# Designing a minibinder for a DUF6265 protein

The target is a DUF6265 domain-containing protein from Sphingomonadales.

Target sequence: MHRQYWIASTACMALALPASAQESDLGWLVGKWCTEKSEAARTTTCETWTPIGNGVMRGLGKTLHERYITIDEQMEIRRDGEGFVLHSEPIRQKPTNFFARGVQPAMAVRFENRAHDYPQVVRYWREGDMLMAEISLADGSKPRRWTYRREPVPE

Starting binder sequence: MTIEELVEEARELLIEAGVPEEEREEFLELLRFLAREFEEGKINARKLYWLVDVYFWEAIRSSKKARSIFARMNKYLNKFVKDVKKAKQ

The two are predicted to dock like this:
């Protein structure tokens, strides 16, 4: 008589890997990321994200013009319980906090503040070598998306 | 820690990261300026950390040692900030 049948609880398989991944920082976001130059606007938009320094990842959004650089936004990300807080300081706008509550998926983070007029959601995720950024309303409407590539370094 | 001591420690980290001399000197000139602005009370510690961390990371990010070098830079910056605050009490 064979008694080696197990009714495996397939629900348990998800606990082994995602928990380990979620304990890391947002290391996949670290880098200097730029859009390809727009022929019409003749500009490039870049975001730099640092590793954690004194508990904070620091971000800088800037636009590269032909003869000058403008700073668009200062940003900080820090841990908040199991999740993160994005502190956004756009130039000449009031600072706003967005919250990524709880465990985030691998290589992705979703920040939300439904009390803000626009955006209410800020998302970052990786697609291969690209960094994707998107802002929207909470229901996903009025999306604006940026596709960034990691800026190459000189040889 | 003085401004010049901070600048020299940062220089050695940039050399370790393999940053070319021209890029090193550009960052170090910025660091010296920002450190002076902080000492004079024209910017606060948060602004100093933010600007230094972003631009230092941009300079060293291609190094295989970049994360450890970044952490060491922040330790020097912490000491500098602490020493400036103590000198003002």
């Amino acid at each position: 008589m064979h008694r080696q049948y197990w009714i495996a609880s397939t629900a348990c398989m998800a606990l082994a890997l995602p928990a380990s991944a979620q304990e890391s920082d947002l290391g996949w976001l670290v880098g200097k990321w730029c859009t390809e130059k727009s022929e019409a606007a003749r500009t490039t938009t870049c975001e730099t994200w640092t590793p954690i320094g004194n508990g904070v990842m620091r971000g800088l959004g800037k636009t590269l013009h032909e003869r000058y650089i403008t700073i668009d936004e200062q940003m900080e990300i820090r841990r908040d319980g199991e999740g993160f807080v994005l502190h956004s300081e756009p130039i000449r706008q009031k600072p706003t906090n967005f919250f990524a509550r709880g465990v985030q998926p691998a290589m992705a983070v979703r920040f939300e503040n439904r009390a803000h007029d626009y955006p209410q959601v800020v998302r970052y995720w990786r697609e291969g070598d690209m960094l994707m950024a998107e802002i929207s309303l909470a229901d996903g409407s009025k999306p604006r998306r940026w596709t960034y590539r990691r800026e190459p370094v000189p040889e | 820690m003085t401004i010049e001591e901070l600048v020299e420690e940062a220089r050695e980290l940039l050399i370790e990261a393999g940053v070319p001399e021209e890029e090193r000197e550009e960052f170090l000139e910025l660091l010296r300026f920002l450190a002076r602005e902080f000492e004079e009370g024209k910017i606060n510690a948060r602004k100093l950390y933010w600007l230094v961390d972003v631009y230092f990371w941009e300079a060293i990010r291609s190094s295989k040692k970049a994360r450890s070098i970044f952490a060491r830079m922040n330790k020097y910056l912490n000491k500098f900030v602490k020493d400036v605050k103590k000198a003002k009490q």

Every structure and outcome here is a computed prediction, not a measurement.

## 1. Candidate R46Y

True or false: R46Y would boost the binder's affinity for the target.

False; predicted affinity goes down, so the starting design remains the baseline, the best design so far. On the binder's third helix, R46 forms salt bridges with target E76 and E89. Tyrosine rests against E76 and hydrogen-bonds to E89, but lacks the positive charge that plausibly suits this acidic pair. Binder E58 also loses its salt bridge to target K32, which may contribute.

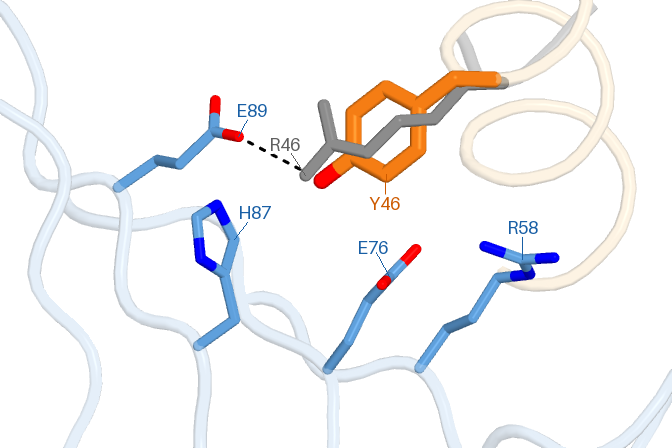
R46Y, with the old side chain in gray, the new one in orange, and target R58, E76, H87 and E89 in blue. Here and below, any dashes link polar atoms that lie close in one sampled model; the text goes by what most predictions agree on, which may be fewer bonds.

## 2. Candidate R46N+N78K

Does the R46N+N78K variant bind better or worse than the baseline?

Far worse; predicted binding drops sharply, and neither change is kept. Binder N46 replaces the salt bridges with hydrogen bonds to target R58 and E76. On the fourth helix, binder K78 lies against target N54 without the hydrogen bond that asparagine makes. Either change could be responsible.

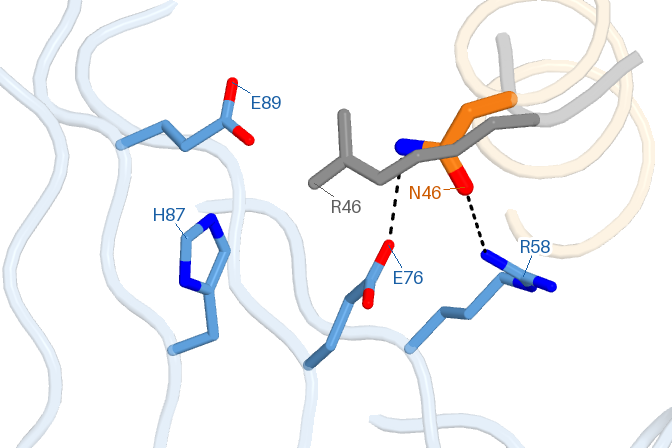
R46N beside target R58, E76, H87 and E89.

## 3. Candidate D53Y+Y55D

Is D53Y+Y55D affinity-enhancing, affinity-reducing or affinity-neutral?

Affinity-reducing, as modelled, so the baseline stands. In the binder's third helix, Y53 still contacts target R58 but gives up aspartate's salt bridge, while D55 loses tyrosine's faint contact with target L60 and I71. Binder W50 also loses its hydrogen bond to the backbone of target G59. Extra bulk at 53 or a charge near hydrophobic residues could be the cost.

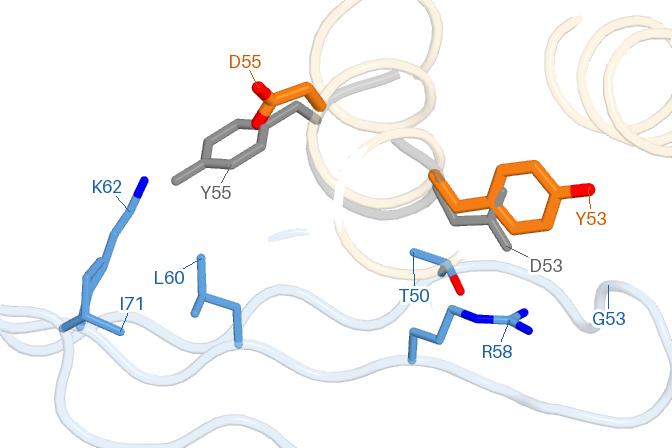
D53Y+Y55D near target T50, R58, L60 and I71.

## 4. Candidate D53P+Y55L

Is D53P+Y55L likely to strengthen binding?

No, it is predicted to weaken it, and the pair is dropped. Binder P53 touches target R58 without a salt bridge, and L55 makes no lasting contact. Proline lacks the backbone NH that a helix relies on and may distort this one, though its effect is not isolated.

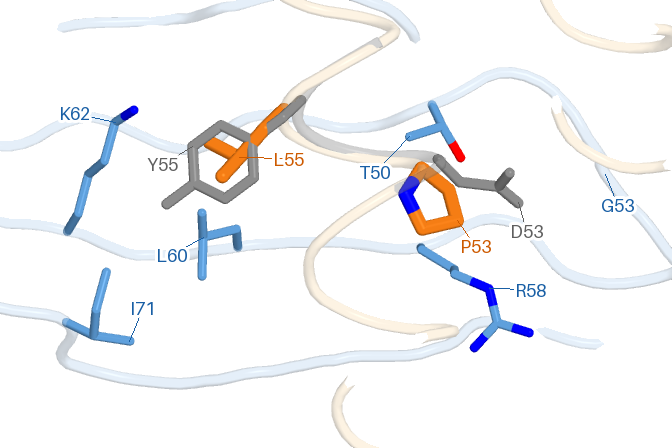
D53P+Y55L near target T50, R58, L60 and I71.

## 5. Candidate K47R

Should I prioritize K47R when choosing which binders to make?

There is no particular reason to; predicted binding is about the same, and K47 stays. At this third-helix position, lysine and arginine both hydrogen-bond to target Q74, so the two long, positive side chains seem interchangeable.

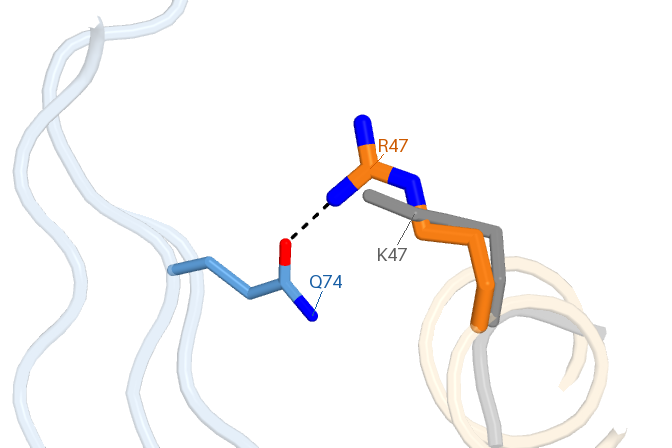
K47R beside target Q74.

## 6. Candidate Y49E

What happens to binding if I introduce Y49E?

Predicted binding decreases, so Y49 stays. This tyrosine on the binder's third helix lies against target R58, and glutamate makes a salt bridge there instead. A charge pair must repay the cost of shedding water, and may be worth less here than a ring's broad surface.

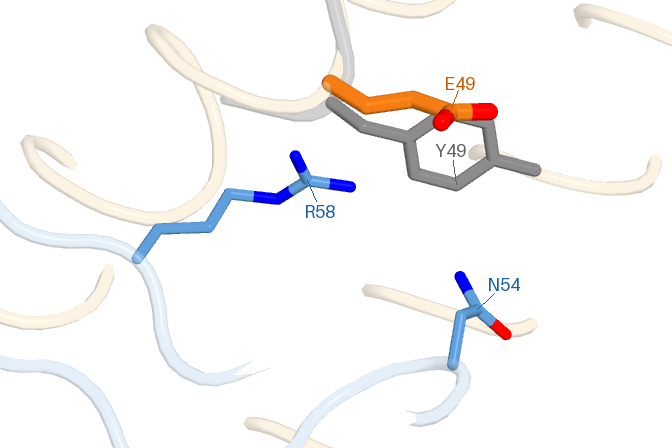
Y49E beside target N54 and R58.

## 7. Candidate E58W+N74F

True or false: E58W+N74F would raise affinity.

False; predicted affinity falls steeply, and both changes are discarded. In the baseline, third-helix E58 forms salt bridges with target K32 and K62 and a hydrogen bond with T48, while fourth-helix N74 hydrogen-bonds to target N54. The candidate cannot be placed reliably on the target, so its contacts are unknown. Large aromatic groups may be poor substitutes at one or both polar sites.

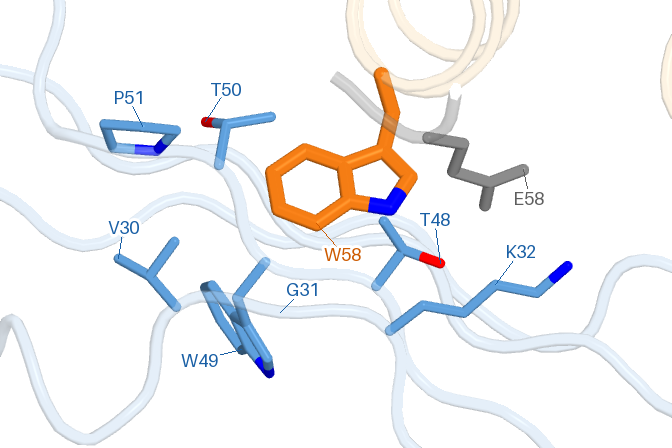
E58W with target V30, K32, T48 and W49.

## 8. Candidate F33K+D53T

If I order F33K+D53T, can I expect better or worse binding than the baseline?

Better; predicted binding improves, and this becomes the baseline. Binder position 33, on the second helix, has no lasting target contact before or after. Binder T53 only grazes target T50 and R58, giving up the salt bridge to R58, which is evidently dispensable here. The contacts do not explain the gain, and neither change can be credited alone.

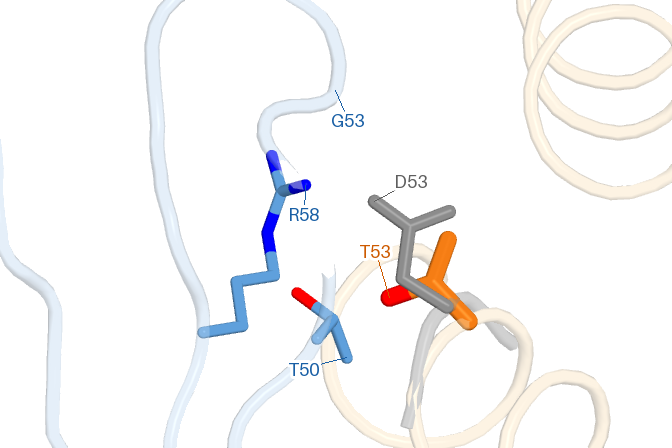
D53T beside target T50, G53 and R58.

## 9. Candidate R46N

Does R46N alone count as enhancing, reducing or neutral for affinity?

Neutral, by prediction, so R46 is retained. Arginine's salt bridges to target E76 and E89 and hydrogen bond to H87 give way to faint contact with target R58 and E76. Binder K47 gains a hydrogen bond to target Q74, perhaps compensating. Charge at 46 is thus not essential, which casts suspicion on N78K in candidate 2, although the baseline differs.

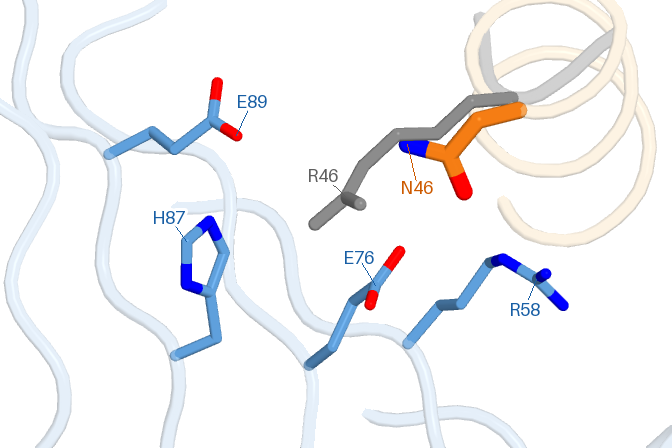
R46N near target R58, E76, H87 and E89.

## 10. Candidate Y49H+F70Y

Is Y49H+F70Y likely to tighten binding?

No, it is predicted to be roughly neutral, and is not carried forward. Binder H49 brushes target N54 and R58, as tyrosine does in this baseline. On the fourth helix, Y70 keeps phenylalanine's contact with target T50 and P51 and adds a hydrogen bond to T50. Both positions keep a ring and their partners, which may be why little shifts.

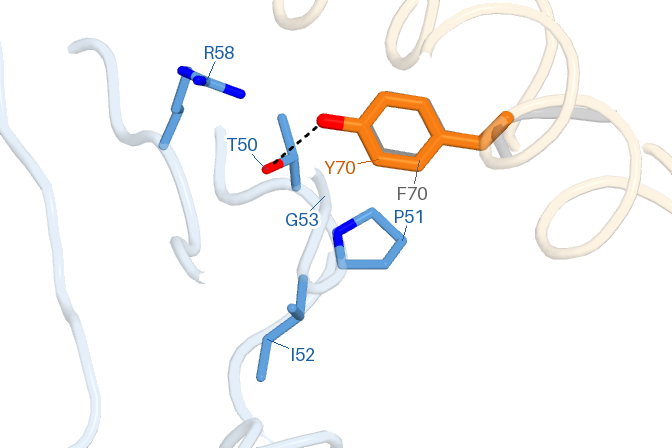
F70Y beside target T50, P51, I52 and G53.

## 11. Candidate N78E

Does N78E deserve priority among binders to make?

No; predicted binding falls, and N78 stays. Both side chains hydrogen-bond to target N54, so the contacts leave the loss unexplained. Together with the N78K candidate, it hints that this spot prefers a neutral amide to a longer, charged group.

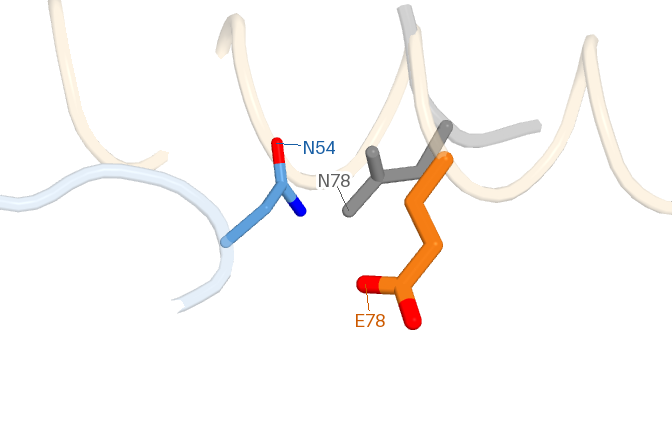
N78E beside target N54.

## 12. Candidate W57F+R67M

Suppose I introduce W57F+R67M: what happens to binding?

Predicted binding increases, and both changes join the baseline. On the binder's third helix, W57 covers target V30, T50 and P51; F57 keeps these and also meets target G31 and W49. On the fourth helix, R67 skims target G27, V30 and P51, whereas M67 settles against P51. A smaller ring and an uncharged chain may fit this largely nonpolar patch better, though their shares are unknown.

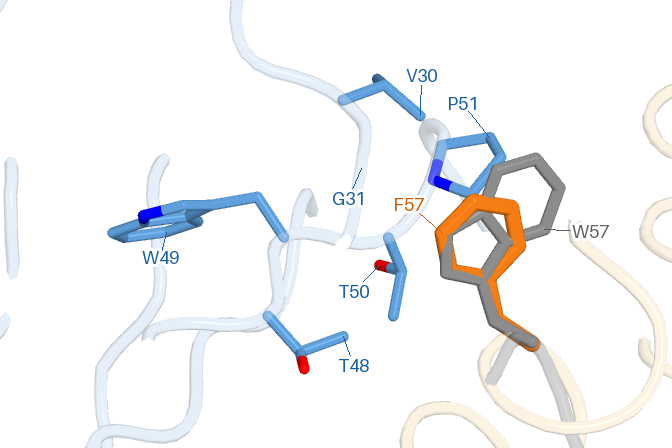
W57F among target V30, G31, W49, T50 and P51.

## 13. Candidate R61S

True or false: R61S would increase affinity for the target.

True, predicted affinity goes up, and S61 enters the baseline. At the end of the binder's third helix, R61 lies against target K32 and forms a salt bridge with E151; serine hardly reaches either. Elsewhere, binder N74 gains contact with target G53 and a hydrogen bond to N54, while binder W50, V54 and E58 lose some contacts. Removing a positive charge beside K32 might help, but the cause is unclear.

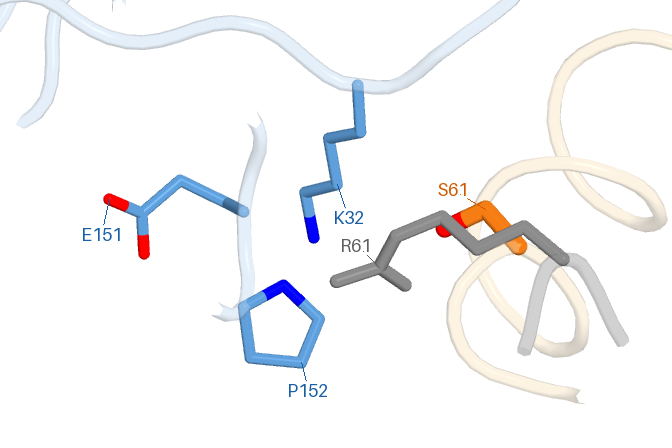
R61S near target K32, E151 and P152.

## 14. Candidate Y49N

Would a Y49N variant bind better or worse than the baseline?

Worse; predicted binding drops, so tyrosine remains. Binder Y49 now hydrogen-bonds to target N54, while asparagine, probably too short, only grazes N54 and R58. Binder N74 also loses its hold on target G53 and N54.

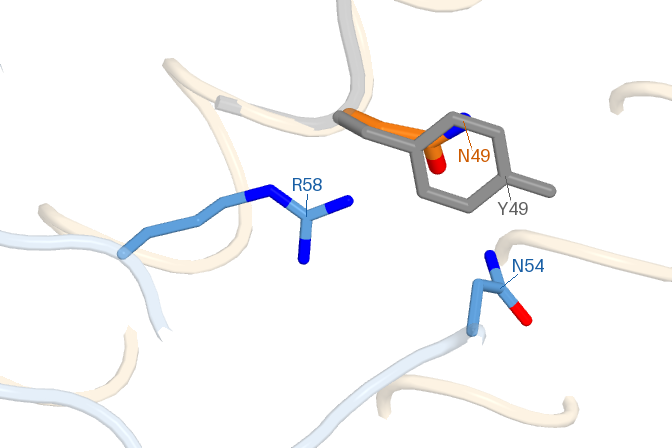
Y49N beside target N54 and R58.

## 15. Candidate Y49R+E58D

Which describes Y49R+E58D: affinity-enhancing, affinity-reducing or affinity-neutral?

Strongly affinity-reducing, as computed, and the baseline holds. Binder R49 loses the hydrogen bond to target N54 and brings a like charge near target R58. Binder D58 keeps glutamate's links to target T48 and K62 and adds K32 and L60, but binder W50 leaves target L60 and R46 loses target E89. Repulsion at 49 or a shift to accommodate the shorter acid could be at fault.

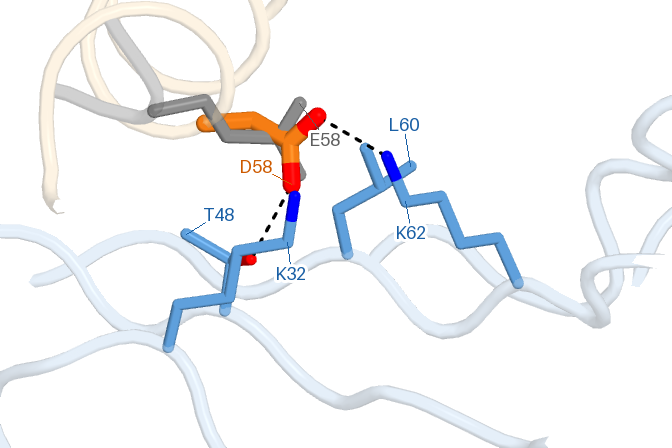
E58D among target K32, T48, L60 and K62.

## 16. Candidate Y49Q+F70H

Should Y49Q+F70H be high on my list to make?

No; predicted binding falls a long way, and neither change is adopted. Binder Q49 loses the hydrogen bond to target N54, and H70 keeps target P51 but loses T50. Histidine may be too small and polar for that surface, though losing the ring at 49 could matter as well.

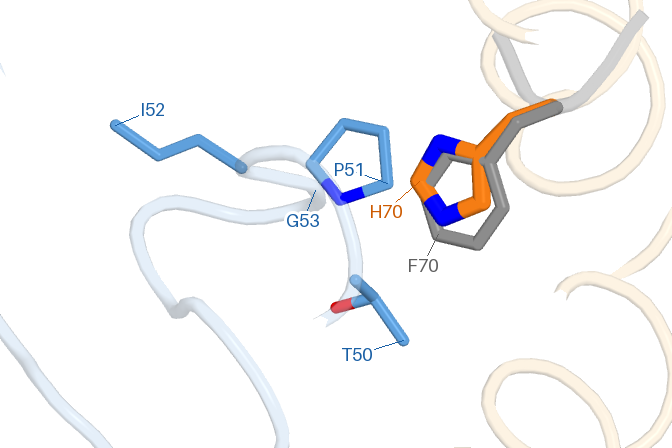
F70H beside target T50, P51, I52 and G53.

## What does this target want from a binder?

The best design is candidate 13, which carries F33K+D53T+W57F+R61S+R67M. It is predicted to bind far better than the start, with a confidently modelled interface.

Final binder sequence: MTIEELVEEARELLIEAGVPEEEREEFLELLRKLAREFEEGKINARKLYWLVTVYFFEAISSSKKAMSIFARMNKYLNKFVKDVKKAKQ

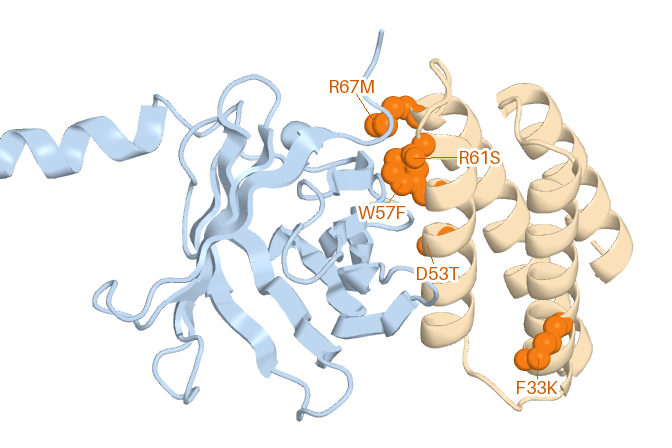
The whole final complex, with the target in pale blue, the binder in pale orange and side chains that differ from the start as orange spheres.

The predictions favor a nonpolar core on the binder's third and fourth helices. Binder W50, V54 and Y55 gather around target L60, while F57, M67 and F70 surround target P51. W50 and V54 are never varied, so their importance is inferred from contacts alone.

Around that core, they favor glutamate at binder 58 facing target T48 and K62, and a ring at 49 with neutral amides at 74 and 78 facing target N54. Serine beats arginine at binder 61, and threonine works at 53, at least alongside K33. Binder 47 accepts lysine or arginine. Binder R46 pairs with target E76 and E89, though asparagine does about as well on one baseline.

The predictions argue against tyrosine at binder 46, nonaromatic residues at 49 and charge at 78. From paired changes only, they also caution against tyrosine or proline at 53, histidine at 70, and replacing Y55, E58 or N74. Salt bridges alone are a poor guide: Y49E adds one and lowers predicted binding, while R61S removes one and raises it.